Engineer: The target is a DUF7147 domain-containing protein from Bacillaceae.

Target sequence: MTQRIIKLGEGYGDVFELFTLMEAMPDRVDRLLALHTIKNDEERTSLACIFKPTNQGNFHPIYICLEGIPKPNDQRNKRYEMFKALSEQFDKPIVEFTVPPSETYHEEEQYFQQIIAVLRLNHLLPPI

Starting binder sequence: MSKEDLEKVYIYLLGRGVLIHIFNLIKNLERAILERSKGPEELLKKAHELKKKAIKIWAEAFDANDPKSIEEAKKKAEELVEEFYKKYLS

Predicted structure:
């Protein structure tokens, strides 16, 4: 089964692209992810969603807003609160991980392969 | 790199490129609604529904891993946006 991570747009605006994908294909929403890191001494979070395959496909596509929001904390984060509202709407918890920042990898594909490996080890994707 | 591996990379880049294109089409449409409409709220809601429709069509084409289907999804999104311009913003 082929795994794909699809990086959404640029900067802070791509969280709304992720939310639109989830709303467009609600029956395919499988897992909600928050990947926390430290980038340039700032705490950052990637929001991601794993989708179920279609009858045409054989993989669980993963859409990611790479390091697109400040890490949520006791202070309000409106974009994270919207993601939590979607978690409640779909009745699926947000699964959280701490990961290295993407900048520690020379190639984005290497970073995505590390994320896929972490997800497989945690039984969030089918085994190879 | 094998010919098959190059094709897989091509299909991924094409699929992602078309998705970005669709989001840009809708951003341009939303900007046009705000510039040209006196009561934009309802038209922005319609543009959001159009965006979800175009993305669903694209996602099915991308999952099929077929470049012809991905190009057809691109054309369909462009047609939907053009029809929107003609109906509401002409």
């Amino acid at each position: 089964m082929t795994q794909r991570i699809i990086k959404l747009g640029e900067g802070y605006g791509d969280v709304f692209e992720l939310f639109t994908l989830m709303e467009a294909m609600p029956d395919r929403v499988d897992r909600l992810l928050a990947l926390h890191t430290i980038k340039n001494d700032e705490e950052r979070t990637s929001l991601a969603c794993i989708f179920k395959p279609t009858n045409q496909g054989n993989f669980h596509p993963i859409y990611i807003c790479l390091e697109g929001i400040p890490k949520p904390n006791d202070q309000r984060n409106k974009r994270y609160e919207m993601f939590k509202a979607l978690s409640e709407q779909f009745d699926k918890p947000i699964v959280e991980f701490t990961v290295p920042p993407s900048e520690t990898y020379h190639e984005e594909e290497q970073y995505f392969q590390q994320i896929i490996a972490v997800l497989r080890l945690n039984h969030l994707l089918p085994p190879i | 790199m094998s010919k098959e591996d190059l094709e897989k990379v091509y299909i991924y880049l094409l699929g992602r490129g078309v998705l970005i294109h669709i989001f840009n089409l809708i951003k341009n449409l939303e900007r046009a609604i705000l510039e040209r409409s006196k009561g934009p709220e309802e038209l922005l809601k319609k543009a959001h529904e159009l965006k979800k429709k175009a993305i669903k069509i694209w996602a099915e084409a991308f999952d099929a891993n077929d470049p012809k289907s991905i190009e057809e999804a691109k054309k369909k999104a462009e047609e939907l946006v053009e029809e929107f311009y003609k109906k509401y913003l002409s």

Analyst: Every structure and binding outcome here is a prediction from a modelled interface, not a measurement.

Engineer: His48, in the binder's second helix, hydrogen-bonds to the target's Glu23. Is predicted binding up, down or flat after His48→Ser?

Analyst: Down, so the starting binder remains the working design. Ser48 makes no steady contact, and the binder's Ile55 comes off the target's Leu21. Serine is probably too short to reach this part of the target.

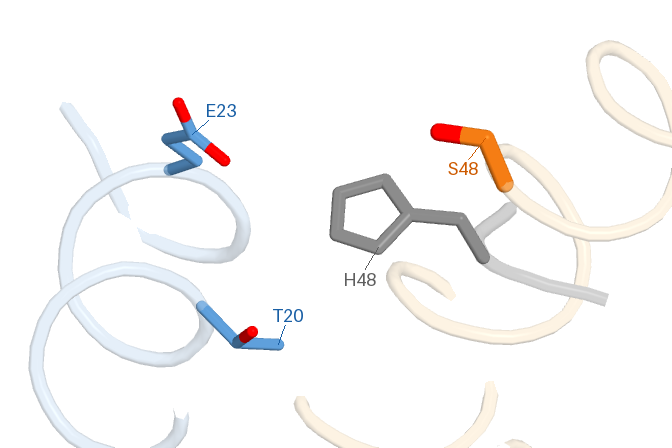
His48→Ser beside the target's Thr20 and Glu23, with the old side chain gray, the new one orange and target residues blue. In every panel, a dashed line is a polar contact in that particular model; the description keeps to bonds found in a majority of the models.

Engineer: Arg16, in the binder's first helix, hydrogen-bonds to the backbone of the target's Lys7. Would the prediction tag Arg16→Ala as better, worse or a tie?

Analyst: Much worse. Ala16 rests against the target's Ile6, and the binder shifts. Its first helix gains packing on the target's Leu21, Phe59 and Pro61, while its second loses contacts with Glu23 and Ala24. The long, charged arginine may help set the binder's position.

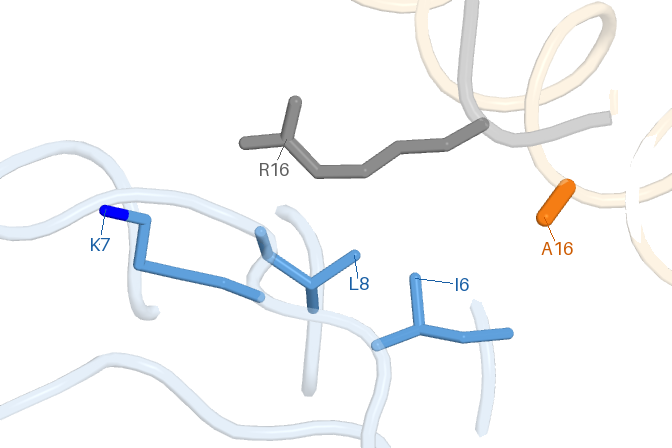
Arg16→Ala with the target's Ile6, Lys7 and Leu8.

Engineer: The binder's Ala59, in the second helix, packs against the target's Met25. With Ala59→Asp, is the mutant predicted to hold on as well as before?

Analyst: No, far less well. Asp59 still meets Met25 and even forms a salt bridge with the target's Arg28. Stripping water from a carboxylate beside a nonpolar methionine likely costs more than the ion pair returns.

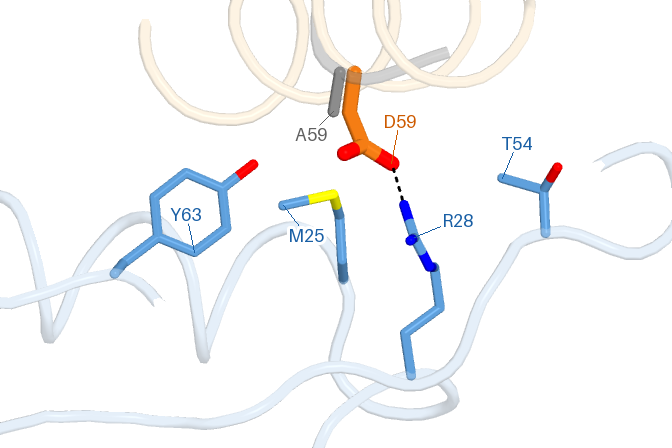
Ala59→Asp with the target's Met25, Arg28, Thr54 and Tyr63.

Engineer: Now Phe23→Tyr together with Ile55→Arg. The binder's Phe23, in the first helix, lies against the target's Glu17, and its Ile55 against Thr20, Leu21 and Ala24 of a target helix. Which way does predicted binding go?

Analyst: Sharply down, and the model finds no convincing placement for the binder. A long, charged arginine seems a poor match for that largely nonpolar patch, but the added hydroxyl on the binder's ring could also be responsible.

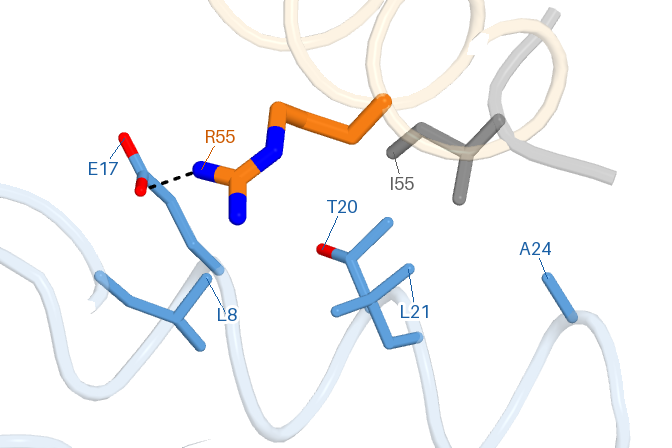
Ile55→Arg with the target's Leu8, Glu17, Thr20, Leu21 and Ala24.

Engineer: Take the binder's Ile55→Val alone, facing that same patch. Better, worse or a tie in the prediction?

Analyst: Better, and this mutant becomes the working design. Val55 keeps contact with the target's Leu21, though not with Thr20 or Ala24. The contacts don't explain the gain, but a nonpolar side chain one carbon smaller may let the helices settle together more comfortably.

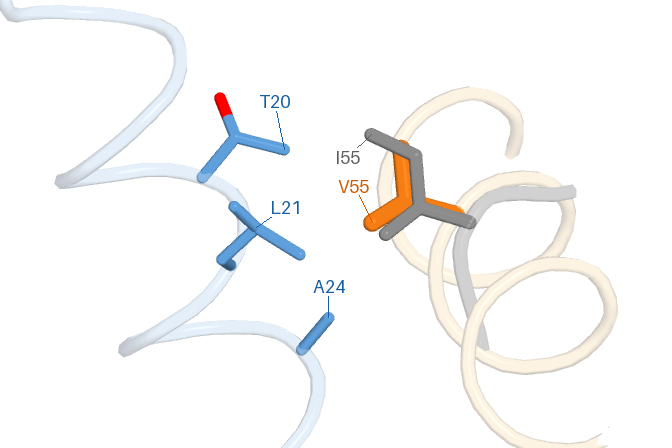
Ile55→Val with the target's Thr20, Leu21 and Ala24.

Engineer: In this design the binder's Phe23 touches the target's Glu17 and Thr20, while its neighbour Asn24 has no steady partner. Does the modelled hold survive Phe23→Val plus Asn24→Pro?

Analyst: No, it is far weaker, with no reliable bound arrangement. Valine gives up the broad ring, and proline, lacking a backbone amide hydrogen, can disrupt a helix. Either could account for the loss.

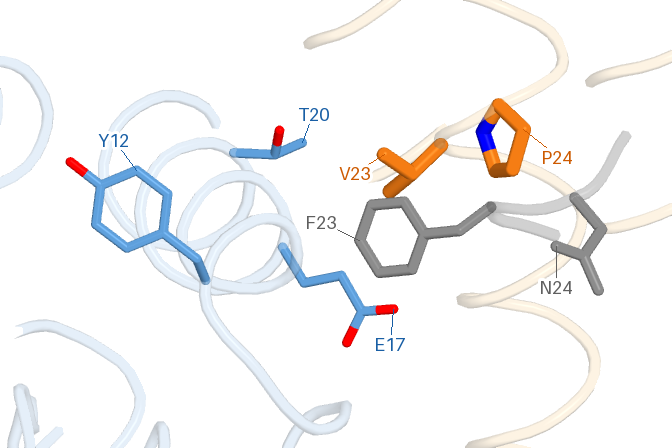
Phe23→Val and Asn24→Pro with the target's Tyr12, Glu17 and Thr20.

Engineer: The binder's Tyr12, in the first helix, packs on the target's Arg4 and Ile6 and hydrogen-bonds to the Lys7 backbone. Its Lys56, in the second, only grazes Ala24 and Met25. Up, down or flat for predicted binding after Tyr12→Leu and Lys56→Met?

Analyst: Far down. Leu12 only brushes the target's Arg4 and Ile6, and Met56 hardly reaches Ala24. I suspect the loss of tyrosine's ring and hydrogen bond along the target strand, although the changes aren't separated.

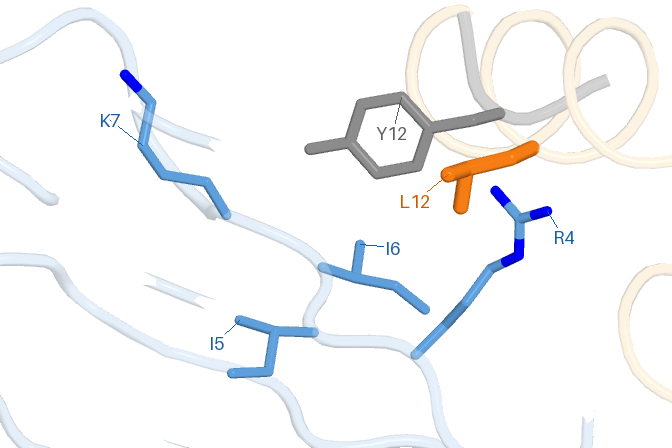
Tyr12→Leu with the target's Arg4, Ile5, Ile6 and Lys7.

Engineer: How would the prediction tag Lys8→Met with Phe62→Pro? The binder's Lys8, in the first helix, has no lasting contact, and its Phe62, late in the second, lies on the target's Arg4 and Ile6.

Analyst: Much worse, and the binder's position becomes uncertain. Proline removes an aromatic contact and may distort the helix, making it the likelier cause, but Met8 can't be cleared.

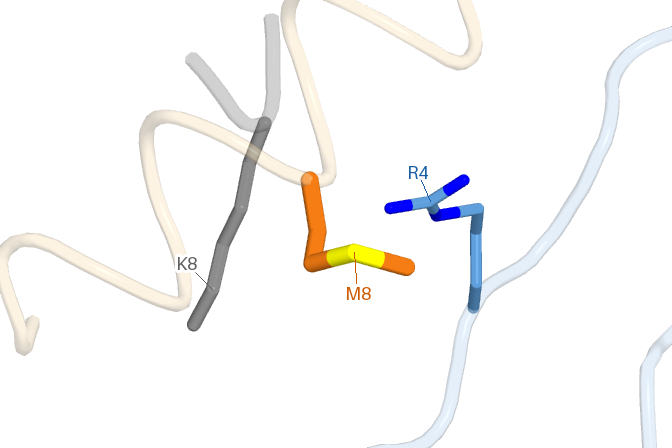
Lys8→Met near the target's Arg4, with the mutant laid onto the earlier design's pose.

Engineer: What about Phe23→Leu alone, where the binder's ring covers the target's Glu17 and Thr20? Is the expected grip as good as before?

Analyst: No, it is much poorer. Leu23 reaches Glu17 but loses Thr20. Being hydrophobic is evidently not enough here, and the flat, wide ring may be needed to span both target residues.

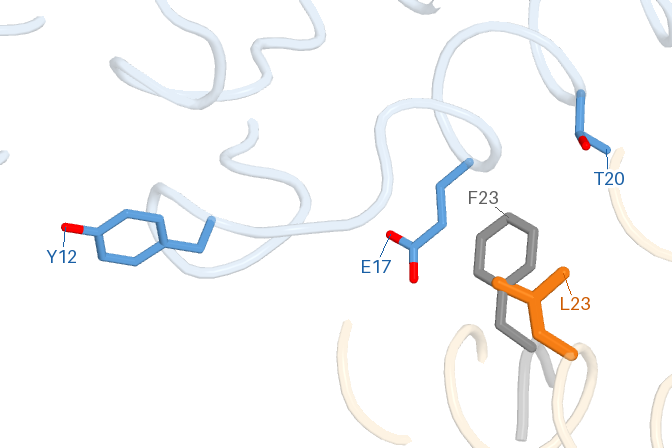
Phe23→Leu with the target's Tyr12, Glu17 and Thr20.

Engineer: In the binder's second helix, Lys51 packs against the target's Thr20 and Val55 against Leu21. Where does predicted binding go with Lys51→His and Val55→Trp?

Analyst: Steeply down, with no dependable model of the complex. Tryptophan probably crowds a spot where valine outdoes isoleucine, though the histidine may contribute.

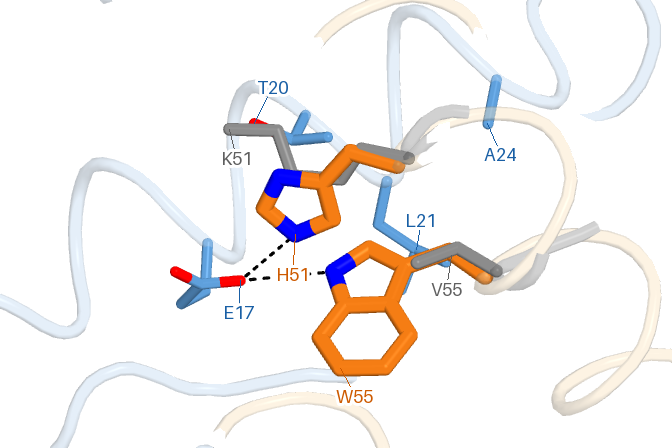
Val55→Trp and Lys51→His with the target's Glu17, Thr20, Leu21 and Ala24.

Engineer: The binder's Leu19, in the first helix, just grazes the target's Leu8, and its Ala64, at the end of the second, just grazes Gln56. Is Leu19→Arg with Ala64→Asn predicted to be better, worse or a tie?

Analyst: Better, so both changes join Val55 in the working design. Arg19 hydrogen-bonds to the backbone of the target's Lys7, packs on Leu8 and forms a salt bridge with Glu17. The binder's Arg16 gives up its own bond to that backbone and no longer sits near Lys7's like charge. Asn64 only skims the target's Thr54, Gln56 and Gly57. Arg19 looks like the main contributor, but that is an inference from a paired change.

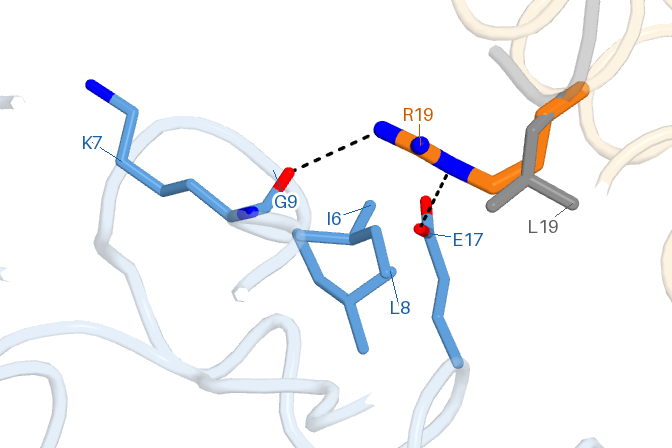
Leu19→Arg with the target's Ile6, Lys7, Leu8, Gly9 and Glu17.

Engineer: Next is Arg19→Tyr with Trp58→Tyr. The binder's Arg19 has the contacts you just described, and its Trp58, in the second helix, packs on the target's Tyr63. Does the mutant hold on as well in the model?

Analyst: No, far less well. Tyr19 packs on the target's Leu8 and Glu17 and hydrogen-bonds to Glu17, but the salt bridge and backbone bond are gone. Tyr58 makes only glancing contact with the target's Ile6 and Tyr63. Lost charge and a smaller ring could both matter.

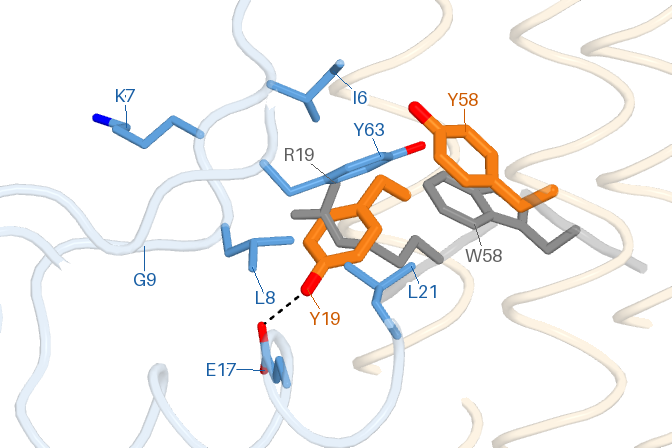
Arg19→Tyr and Trp58→Tyr with the target's Ile6, Lys7, Leu8, Gly9, Glu17, Leu21 and Tyr63.

Engineer: In the binder's second helix, Lys56 now rests on the target's Met25, while Asp63 forms a salt bridge with Arg28 and touches Thr54. Predicted binding after Lys56→Leu and Asp63→Glu: up, down or flat?

Analyst: About flat, so neither is kept. Leu56 still covers Met25. Glu63 keeps the Arg28 bridge, packs on the target's Pro61 and Tyr63, and hydrogen-bonds to that tyrosine. Elsewhere, the binder's Arg19 gains a bond to the target's Leu8 backbone, and its Arg16 loses a salt bridge to Glu10. The gains and losses may simply cancel.

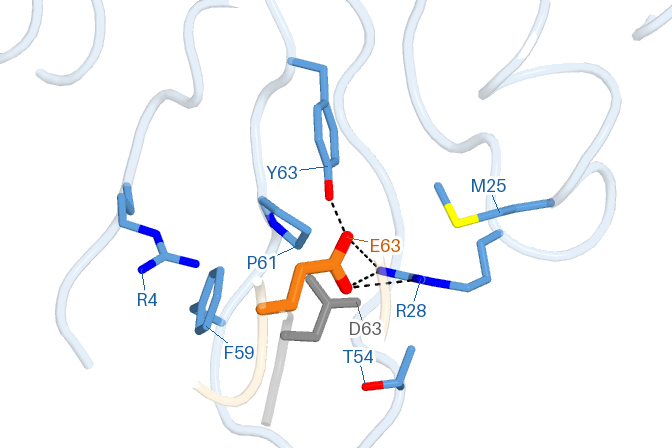
Asp63→Glu with the target's Arg4, Met25, Arg28, Thr54, Phe59, Pro61 and Tyr63.

Engineer: What predicted tag goes on Lys51→Pro, where the binder's lysine lies against the target's Thr20?

Analyst: A tie, and Lys51 stays. Pro51 still touches Thr20. The binder's His48 loses its hydrogen bond to the target's Glu23, but joins the binder's Phe23 in packing on the target's Phe16, while the binder's Lys27 meets the target's Tyr12. That packing may compensate, although proline within a helix remains a risk to folding.

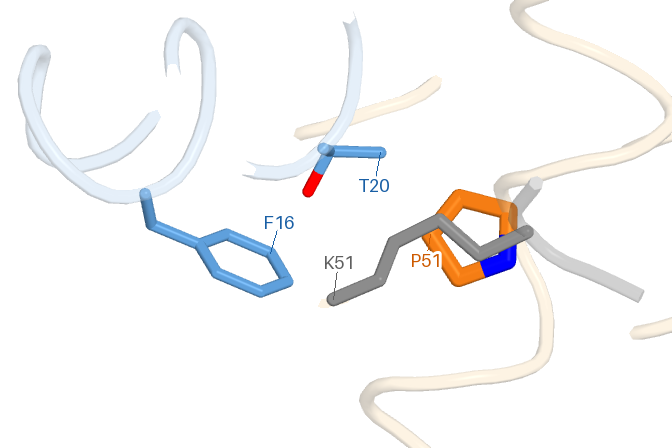
Lys51→Pro with the target's Phe16 and Thr20.

Engineer: The binder's Arg19 engages the target's Lys7 backbone, Leu8 and Glu17. With Arg19→Ile alone, is the computed hold as good as before?

Analyst: No, it is far weaker. Ile19 has no steady contact, and although the binder's Tyr12 and Arg16 pick up bonds to the Lys7 backbone, they don't make up for it. This isolates Arg19's importance, which probably comes from its reach and positive charge.

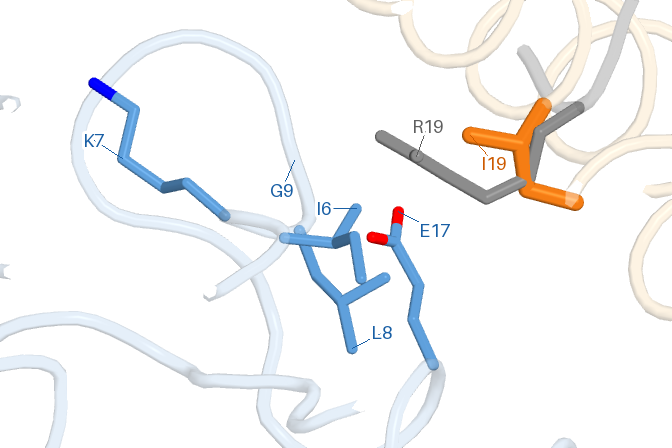
Arg19→Ile with the target's Ile6, Lys7, Leu8, Gly9 and Glu17.

Engineer: Glu60, in the binder's second helix, only brushes the target's Arg28 and Thr54. Does Glu60→Ser move predicted binding up or down, or leave it flat?

Analyst: Essentially flat, and the change isn't carried forward. Ser60 just skims Thr54. The glutamate has no steady salt bridge with Arg28, so there is presumably little to lose.

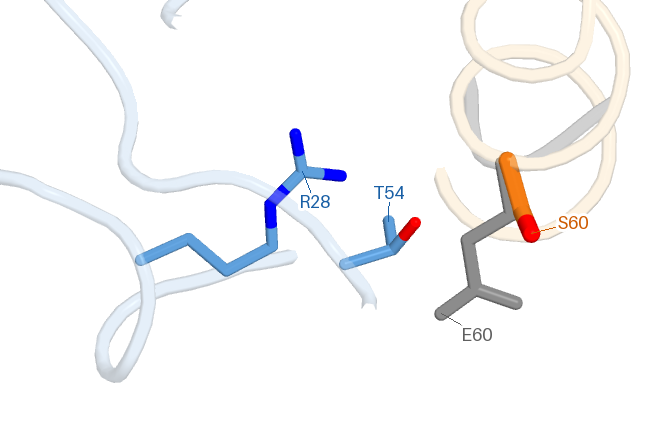
Glu60→Ser with the target's Arg28 and Thr54.

Engineer: Back to the binder's His48 and its hydrogen bond with the target's Glu23. Better, worse or a tie for His48→Glu, as predicted?

Analyst: A tie, so His48 stays. Glu48 puts a negative charge near the target's Glu23 without evident cost, so the histidine's bond seems dispensable. Side-chain length or helix stability might explain why serine does worse, but the contacts don't settle it.

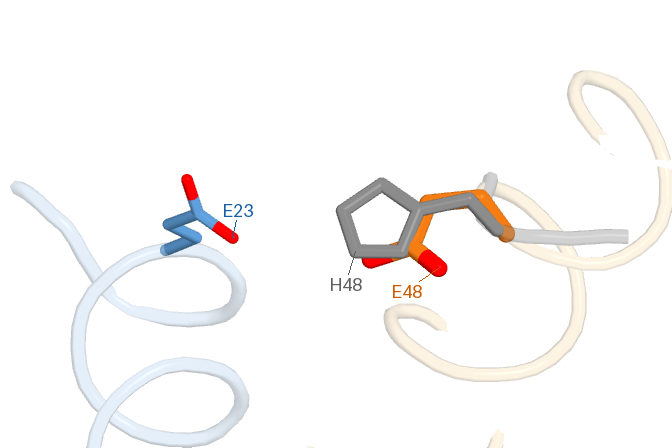
His48→Glu with the target's Glu23.

Engineer: In the working design, the binder's Arg16 forms a salt bridge with the target's Glu10. Is Arg16→Trp expected to hold on as well?

Analyst: No, much less well. Trp16 barely reaches the target's Lys7, and the binder's Phe23 slips off Thr20. Since alanine also fares badly, this spot seems to favor a long, flexible, positive side chain. The bridge alone may not be the reason, as the Lys56→Leu, Asp63→Glu mutant loses it and ties.

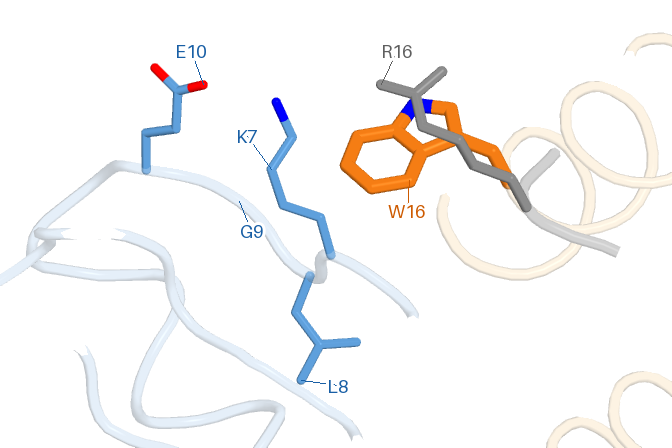
Arg16→Trp with the target's Lys7, Leu8, Gly9 and Glu10.

Engineer: Ile26, in the binder's first helix, has no steady contact with the target. Predicted binding after Ile26→Phe?

Analyst: About flat, and Ile26 is retained. Phe26 finds no partner either, probably because the position lies outside the interface.

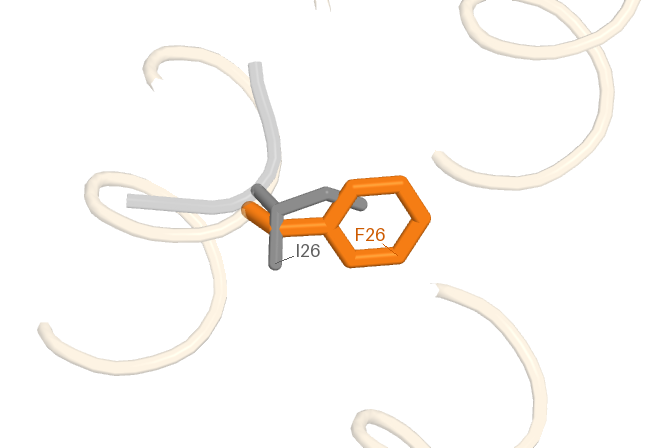
Ile26→Phe, with no target residue close enough to be drawn.

Engineer: Which design comes out best overall?

Analyst: The one carrying Leu19→Arg, Ile55→Val and Ala64→Asn. It is predicted to bind far better than the starting binder, and its interface is modelled with confidence.

Final binder sequence: MSKEDLEKVYIYLLGRGVRIHIFNLIKNLERAILERSKGPEELLKKAHELKKKAVKIWAEAFDNNDPKSIEEAKKKAEELVEEFYKKYLS

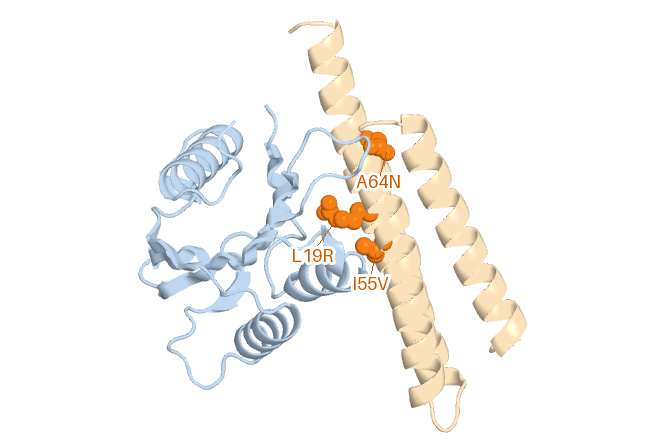
The whole final complex, with the target pale blue, the binder pale orange and the side chains that differ from the start as orange spheres.

Engineer: What does this target want from a binder?

Analyst: On the binder's first helix, the predictions favor arginines at 16 and 19, facing the target's Glu10, Glu17 and Lys7 backbone, and phenylalanine at 23, across Glu17 and Thr20. On the second, they favor small nonpolar residues: Val55 against the target's Thr20 and Leu21, and Ala59 against Met25.

The binder's Tyr12, Trp58 and Phe62 also look worth keeping, though each is changed only alongside another residue. An acidic side chain at binder position 63 pairs with the target's Arg28, whether aspartate or glutamate. Binder positions 26, 51, 56 and 60 tolerate some change, as does 48, which accepts glutamate but suffers with serine.

The predictions argue against replacing either arginine with an uncharged residue, shrinking the ring at 23 or putting aspartate at 59. Less certainly, they also disfavor bulk or charge at 55 and proline at 24 or 62.